# Substitutions in a nanobody against DsrB

The target is the protein DsrB from Rouxiella badensis.

Target sequence: MGQIMKVNDLVTVKTDGGVRREGTVLEVETFYEGVMYLVALEDYPAGIWFFNESQSKDGTFVEPRDA

Its site combines hydrophobic strand residues (F31, M36, I48, W49, F50, F51) with loop aromatics (Y44, F61) and several acids (D16, E29, E33, E53, D58). The binder is a 126-residue nanobody.

Starting sequence: DVQLVESGGGLVQAGGSLRVSCAASGRTFSIYTMGWFRQAPGKEREFVAAISWDIGSTYYADSVKGRFTISRDSAKNTVYLQMNSLKPEDTAVYYCAAPSRLIAGGSSSARFYDYWGQGTQVTVSS

Numbering runs sequentially along each chain, with no antibody scheme. All structures and binding outcomes here are computed, not measured. Each trial modifies the template, meaning the best design so far.

## Trial 1: Y32W, D54E, F112L

Binder Y32 (CDR1) and D54 (CDR2) touch target Y44, by packing and hydrogen bonding respectively. F112 (CDR3) lies against target F31, M36 and F51. With these substitutions, the binder is predicted to track the template closely, and the template stays.

W32 additionally reaches target I48, while E54 loses the hydrogen bond and L112 loses target F31. Gains and losses may cancel.

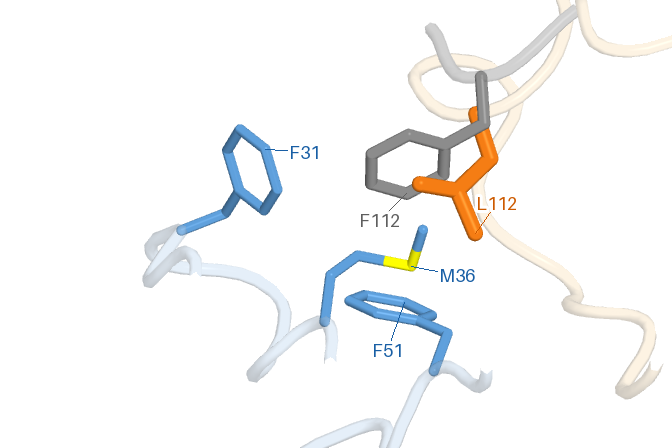
F112L beside target F31, M36 and F51, with the old side chain gray, the new one orange and target residues blue. In every panel, a dashed line is a polar contact in that particular model; a bond that most other predictions lack is treated as absent in the text.

## Trial 2: S108E, S109N

These CDR3 serines hydrogen-bond to target E53 and E33, respectively. For this variant, we'd expect weaker binding than the template's, so it is dropped.

E108 sits near target E53 and D58, and N109 only grazes target E33 and F51. Replacing a hydrogen bond with repulsion between acids is a likely cost.

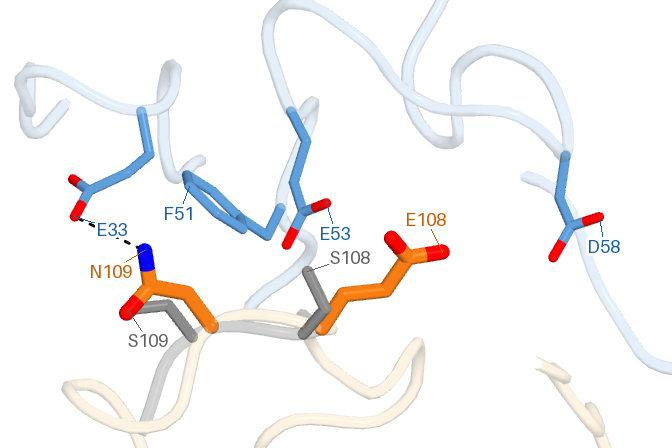
S108E and S109N with target E33, F51, E53 and D58.

## Trial 3: I55F, R101Q, L102I

In CDR2, I55 touches target T15 and I48. In CDR3, R101 forms a salt bridge with target E29 and rests on W49, while L102 touches target I48 and pairs with the W49 backbone. The model suggests that these substitutions severely hinder recognition, and they are discarded.

No reliable pose emerges. Glutamine cannot form the salt bridge, but its share of the blame is unknown.

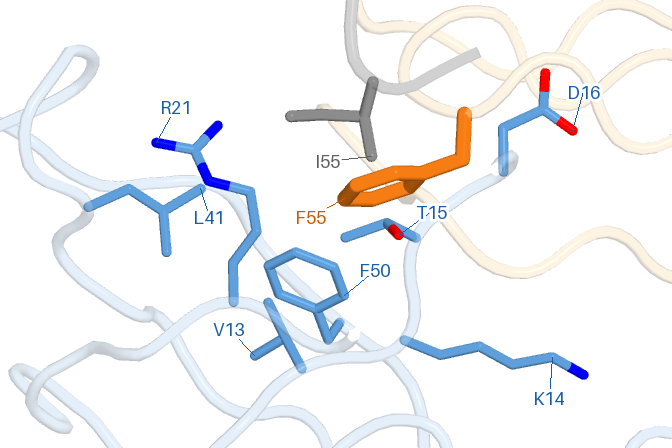
I55F with target T15, D16 and F50.

## Trial 4: G105S, S107T, R111T

Within CDR3, G105 grazes the target's aromatic cluster and S107 grazes target F51. R111 lies on target F31 and forms a salt bridge with E33. The predicted effect on binding is neutral, leaving the template unchanged.

S105 hydrogen-bonds to the target's F51 backbone and touches F61, and T107 packs against F51. These gains may offset T111 losing steady contact.

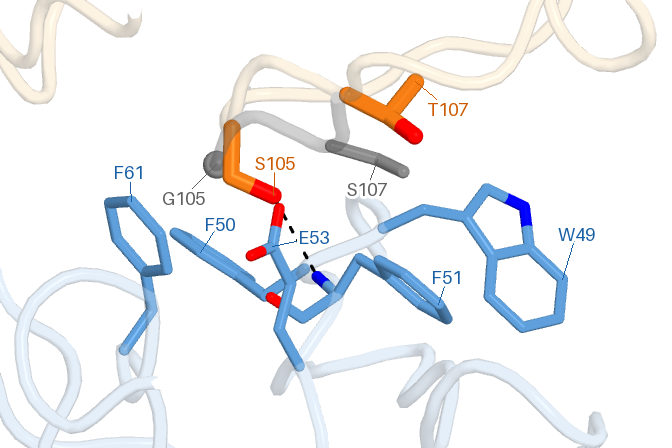
G105S and S107T with target W49, F50, F51 and F61.

## Trial 5: D54E, I55F, G105R

Binder D54 hydrogen-bonds to target Y44, I55 touches target T15 and I48, and G105 makes only glancing contact. Changing all three has no net effect on predicted binding, and none is kept.

The pose shifts. R105 forms a salt bridge with target D58, F55 meets target D16, and E54 approaches the like-charged target D43. Binder K65 loses its own bridge to D58, so the new one may merely replace it.

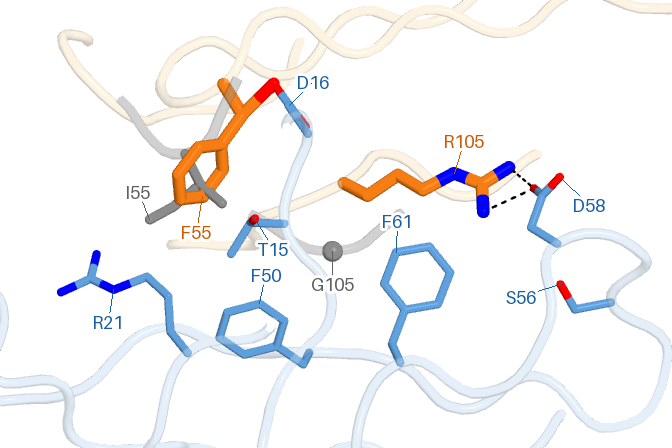
I55F and G105R with target T15, D16, D58 and F61.

## Trial 6: Y32K, L102I, S109R

Binder Y32 rests on target Y44, L102 contacts target I48 and the W49 backbone, and S109 hydrogen-bonds to target E33. If these substitutions are introduced, the predicted verdict is impairment, so the template stands.

The model cannot place the binder reliably. L102I also appears in trial 3, hinting that branching near the backbone suits this position poorly, though it is never tested alone.

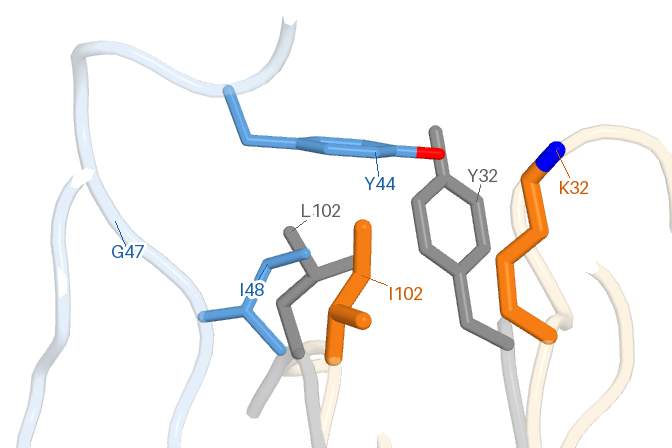
L102I and Y32K with target Y44, G47 and I48.

## Trial 7: G105Y, S107R, R111P

Binder G105 and S107 skim the target's aromatics, while R111 engages target F31 and E33. With these substitutions included, the binder is expected to fall far below the template, and they are dropped.

There is no dependable pose to inspect. Added bulk and a backbone-restricting proline could disturb CDR3.

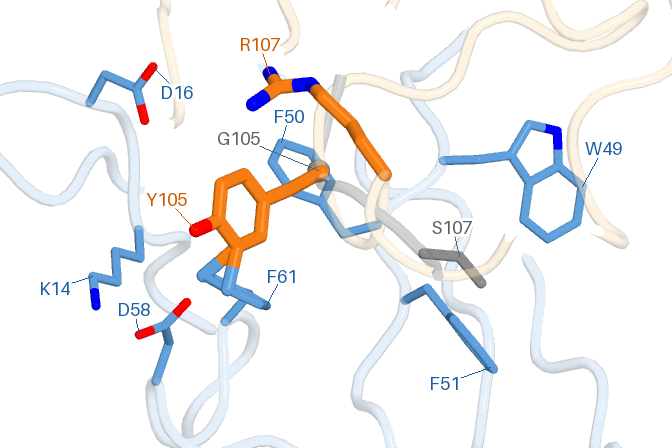
G105Y and S107R with target W49, F50, F51 and F61.

## Trial 8: S52N, S109A

S52 in CDR2 has no steady target contact, and S109 hydrogen-bonds to target E33. For this variant, we'd expect stronger binding than the template's. It becomes the new template.

A109 packs against target E33, binder A104 gains target I48, and N52 still lacks a steady partner. The serine's hydrogen bond appears dispensable, but these contacts do not clearly explain the gain.

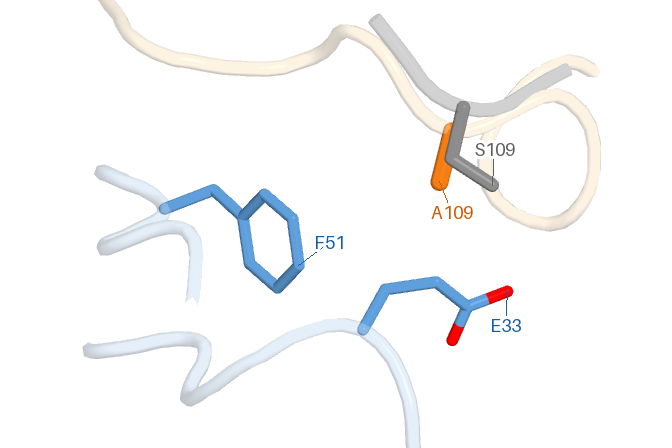
S109A with target E33 and F51.

## Trial 9: A104D, G106Y, S107T

In CDR3, A104 touches target I48 and F50 and pairs with the W49 backbone. G106 grazes target F51, E53 and F61, and S107 has no steady partner. The model suggests that these substitutions enhance recognition, and all are carried forward.

In a shifted pose, Y106 packs against target F51, G59 and F61 and hydrogen-bonds to E53. T107 covers target M36 and F51. D104 keeps the backbone pairing and hydrogen-bonds to the target's D16 backbone, despite the nearby like charge. Better coverage of the hydrophobic face probably helps, outweighing the loss of binder R111's salt bridge.

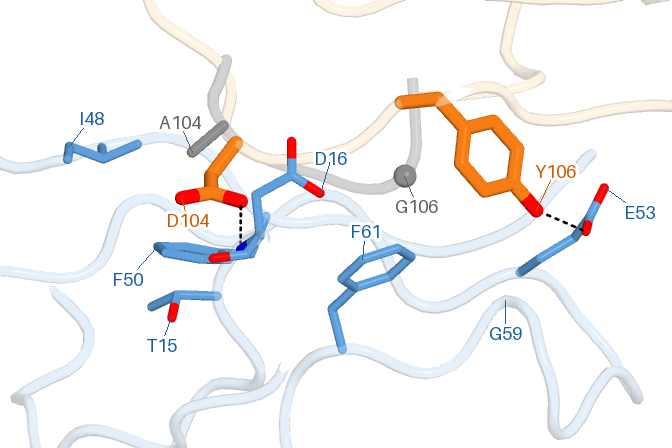
A104D and G106Y with target D16, F50, E53 and F61.

## Trial 10: D104K, G105W, S108H

Binder D104 bonds to the backbones of target D16 and W49, G105 skims target F61, and S108 touches target F51 and hydrogen-bonds to E53. The predicted effect on binding is strongly detrimental, so the template is retained.

No trustworthy pose results. Lysine might seem a natural partner for target D16, but three larger side chains may overcrowd the loop.

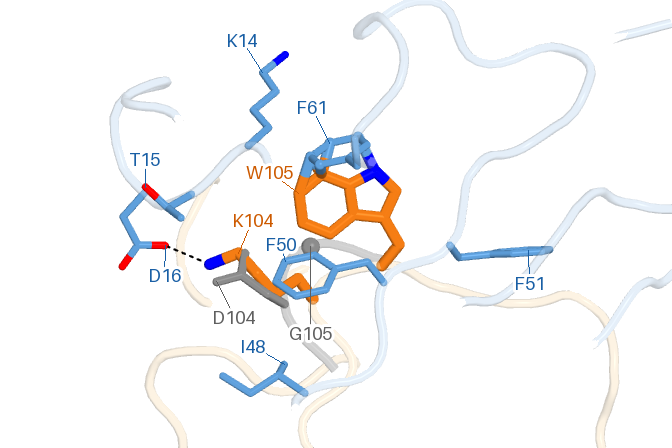
D104K and G105W with target T15, D16, F50 and F61.

## Trial 11: L102F, I103A, S108R

Binder L102 contacts target I48 and the W49 backbone, I103 lies on target M36 and W49, and S108 hydrogen-bonds to target E53. These changes bring a large predicted impairment and are set aside.

The binder repositions, with R108 forming salt bridges to target E53 and D58. F102 moves to target F31, M36 and W49 and loses its backbone pairing, while A103 loses steady contact. The new charge pairs apparently cannot compensate.

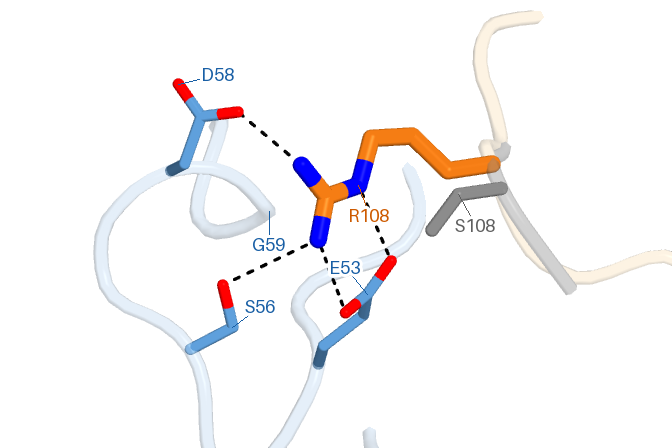
S108R with target E53, S56, D58 and G59, with the old binder laid onto the new pose.

## Trial 12: D104E, G105L

Binder D104 hydrogen-bonds to the target's D16 backbone, and G105 just brushes target F61. If both are replaced, the predicted verdict is severe impairment, so neither substitution is kept.

The longer E104 loses that bond. L105 meets target D16 and F61, but binder Y106 loses target F51 and G59. Added length and bulk may dislodge the tyrosine.

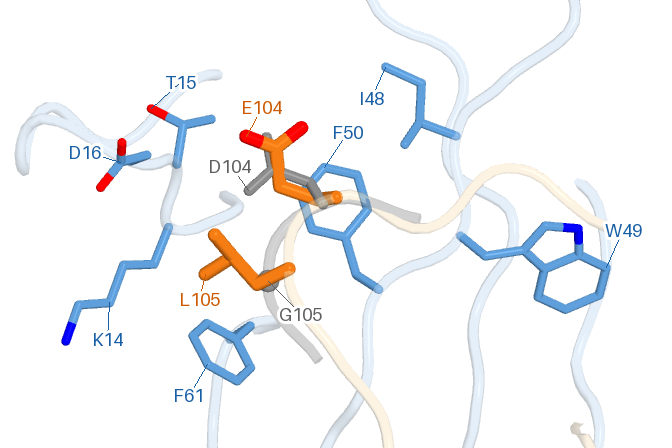
D104E and G105L with target T15, D16, F50 and F61.

## Trial 13: S57T, L102F, I103L

S57 in CDR2 hydrogen-bonds to target D16. Binder L102 contacts target I48 and the W49 backbone, and I103 touches target M36 and W49. With these substitutions, the binder is predicted to outbind the template, which it replaces.

T57 keeps its hydrogen bond and L103 keeps target W49. F102 extends to target Y44 while preserving the backbone pairing, a plausible source of the gain. The contrast with trial 11 suggests that phenylalanine's value depends on the accompanying residues.

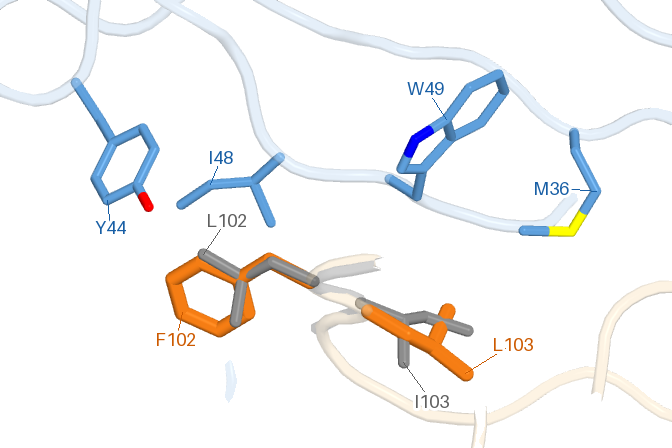
L102F and I103L with target M36, Y44, I48 and W49.

## Trial 14: N52M, D54S

In CDR2, N52 now rests against target D16, which D54 only grazes. For this variant, we'd expect much weaker binding than the template's, and it is discarded.

The local contacts scarcely change, yet binder Y106 loses target F51 and E53 and hydrogen-bonds to D58 instead. CDR2 may help position CDR3, although the contacts do not show how.

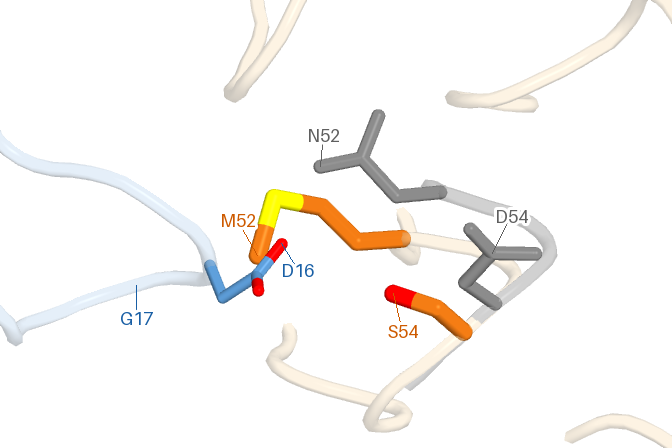
N52M and D54S with target D16 and G17.

## Trial 15: N52F, D104A, S108P

Binder N52 and D104 both contact target D16, and S108 hydrogen-bonds to target E53. The model suggests that these substitutions greatly hinder recognition, so the template stays.

F52 finds no steady partner, A104 loses target T15 and D16, and P108 packs against the target without a hydrogen bond. Binder Y106 also loses much of its packing. Removing polar anchors probably loosens the fit.

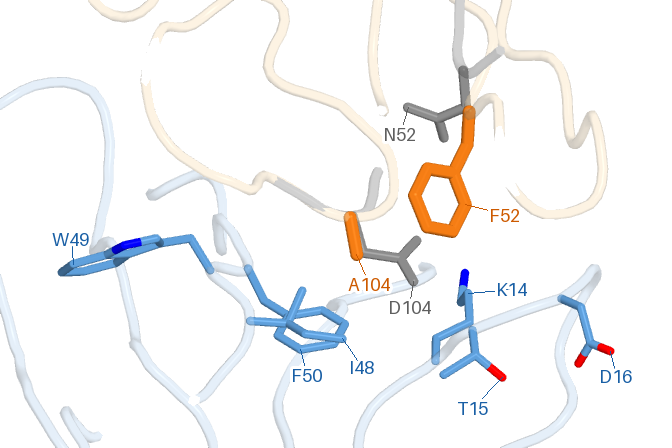
D104A and N52F with target T15, D16, W49 and F50.

## Trial 16: Y59A, G105N

Y59 in CDR2 packs against target F61, which G105 brushes. The predicted effect of replacing them is strongly detrimental, and both substitutions are dropped.

A59 loses contact, while N105 touches target F50 and F61 and bonds to the F51 backbone. The pose shifts, and binder N52 and T57 release target D16. Weakened CDR2 support is a likely cost.

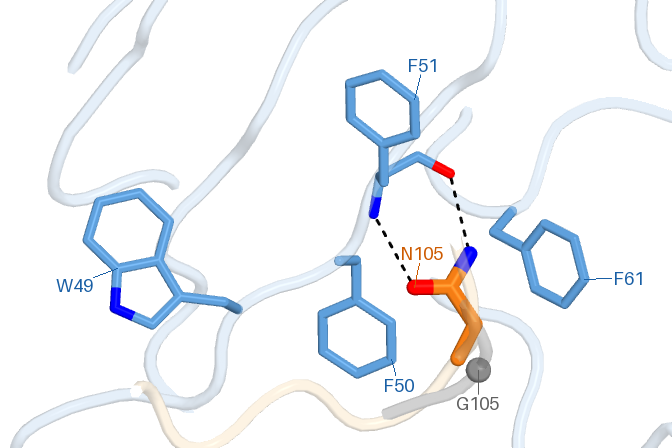
G105N with target W49, F50, F51 and F61.

## Trial 17: F102L, D104Y, S108W

Binder F102 spans target Y44 and I48, D104 engages target T15, D16 and F50, and S108 hydrogen-bonds to target E53. These changes bring a large predicted impairment and are not kept.

Y104 and W108 still hydrogen-bond to target D16 and E53, but L102 loses target Y44, and binder Y106 stops packing against target F51 and E53. Bulky neighbours may displace it.

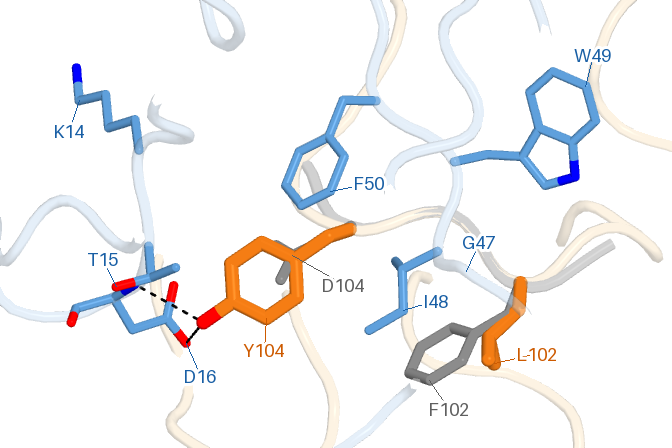
D104Y and F102L with target D16, I48, W49 and F50.

## Trial 18: I55R, F112Y

Binder I55 touches target D16, and F112 lies on target F31, M36 and W49. If these substitutions are introduced, the predicted verdict is severe impairment, so the template stands.

R55 contacts target D16 and G17 but forms no salt bridge. Y112 keeps only target M36, perhaps because its hydroxyl suits this hydrophobic patch poorly. Leucine also lost F31 in trial 1 without a net penalty, so R55 may share the responsibility.

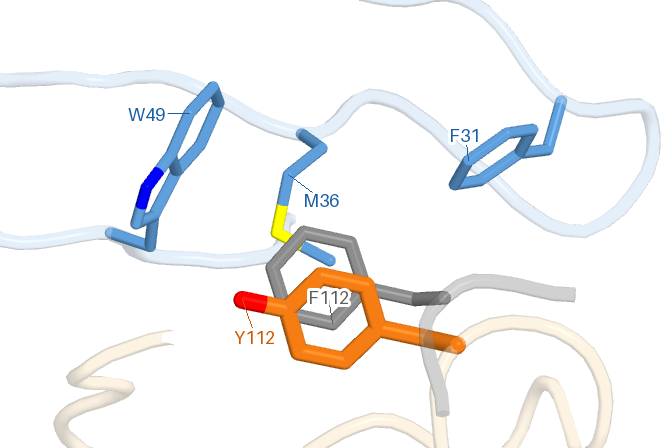
F112Y with target F31, M36 and W49.

## The resulting design

The best design comes from trial 13 and carries S52N, S57T, L102F, I103L, A104D, G106Y, S107T and S109A. Its modelled interface is confident, and it is predicted to bind far better than the starting nanobody.

Final sequence: DVQLVESGGGLVQAGGSLRVSCAASGRTFSIYTMGWFRQAPGKEREFVAAINWDIGTTYYADSVKGRFTISRDSAKNTVYLQMNSLKPEDTAVYYCAAPSRFLDGYTSAARFYDYWGQGTQVTVSS

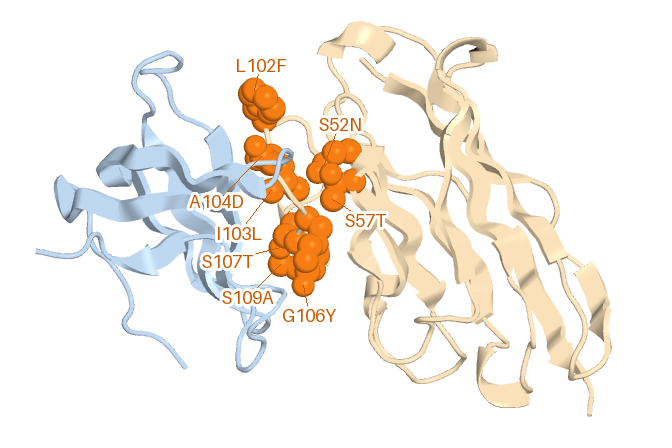
The final complex, with the target pale blue, the binder pale orange and side chains that differ from the start as orange spheres.

## What DsrB wants from a binder

The predictions favor a CDR3 that pairs with the target's W49 backbone through positions 102 and 104 and covers the surrounding hydrophobic face. That means aromatics at binder 102, 106 and 112, a sizeable aliphatic residue at 103 and threonine at 107. Tyrosine suits 106 because it can both pack against target F51 and F61 and hydrogen-bond to E53.

The favored polar anchors are binder R101 for target E29, a short aspartate at 104 for the target's D16 backbone, and serine at 108 for target E53. In CDR2, N52, I55 and T57 meet target D16, while Y59 covers target F61. Alanine suits binder 109.

Once Y106 is present, the predictions favor keeping glycine at 105. They disfavor isoleucine at 102, larger residues at 104 and 108, and changes that pull Y106 off target F51. Adding positive charge for the target's acids brings no predicted gain in any variant tried. Because substitutions always come in groups, these single-position preferences remain inferences.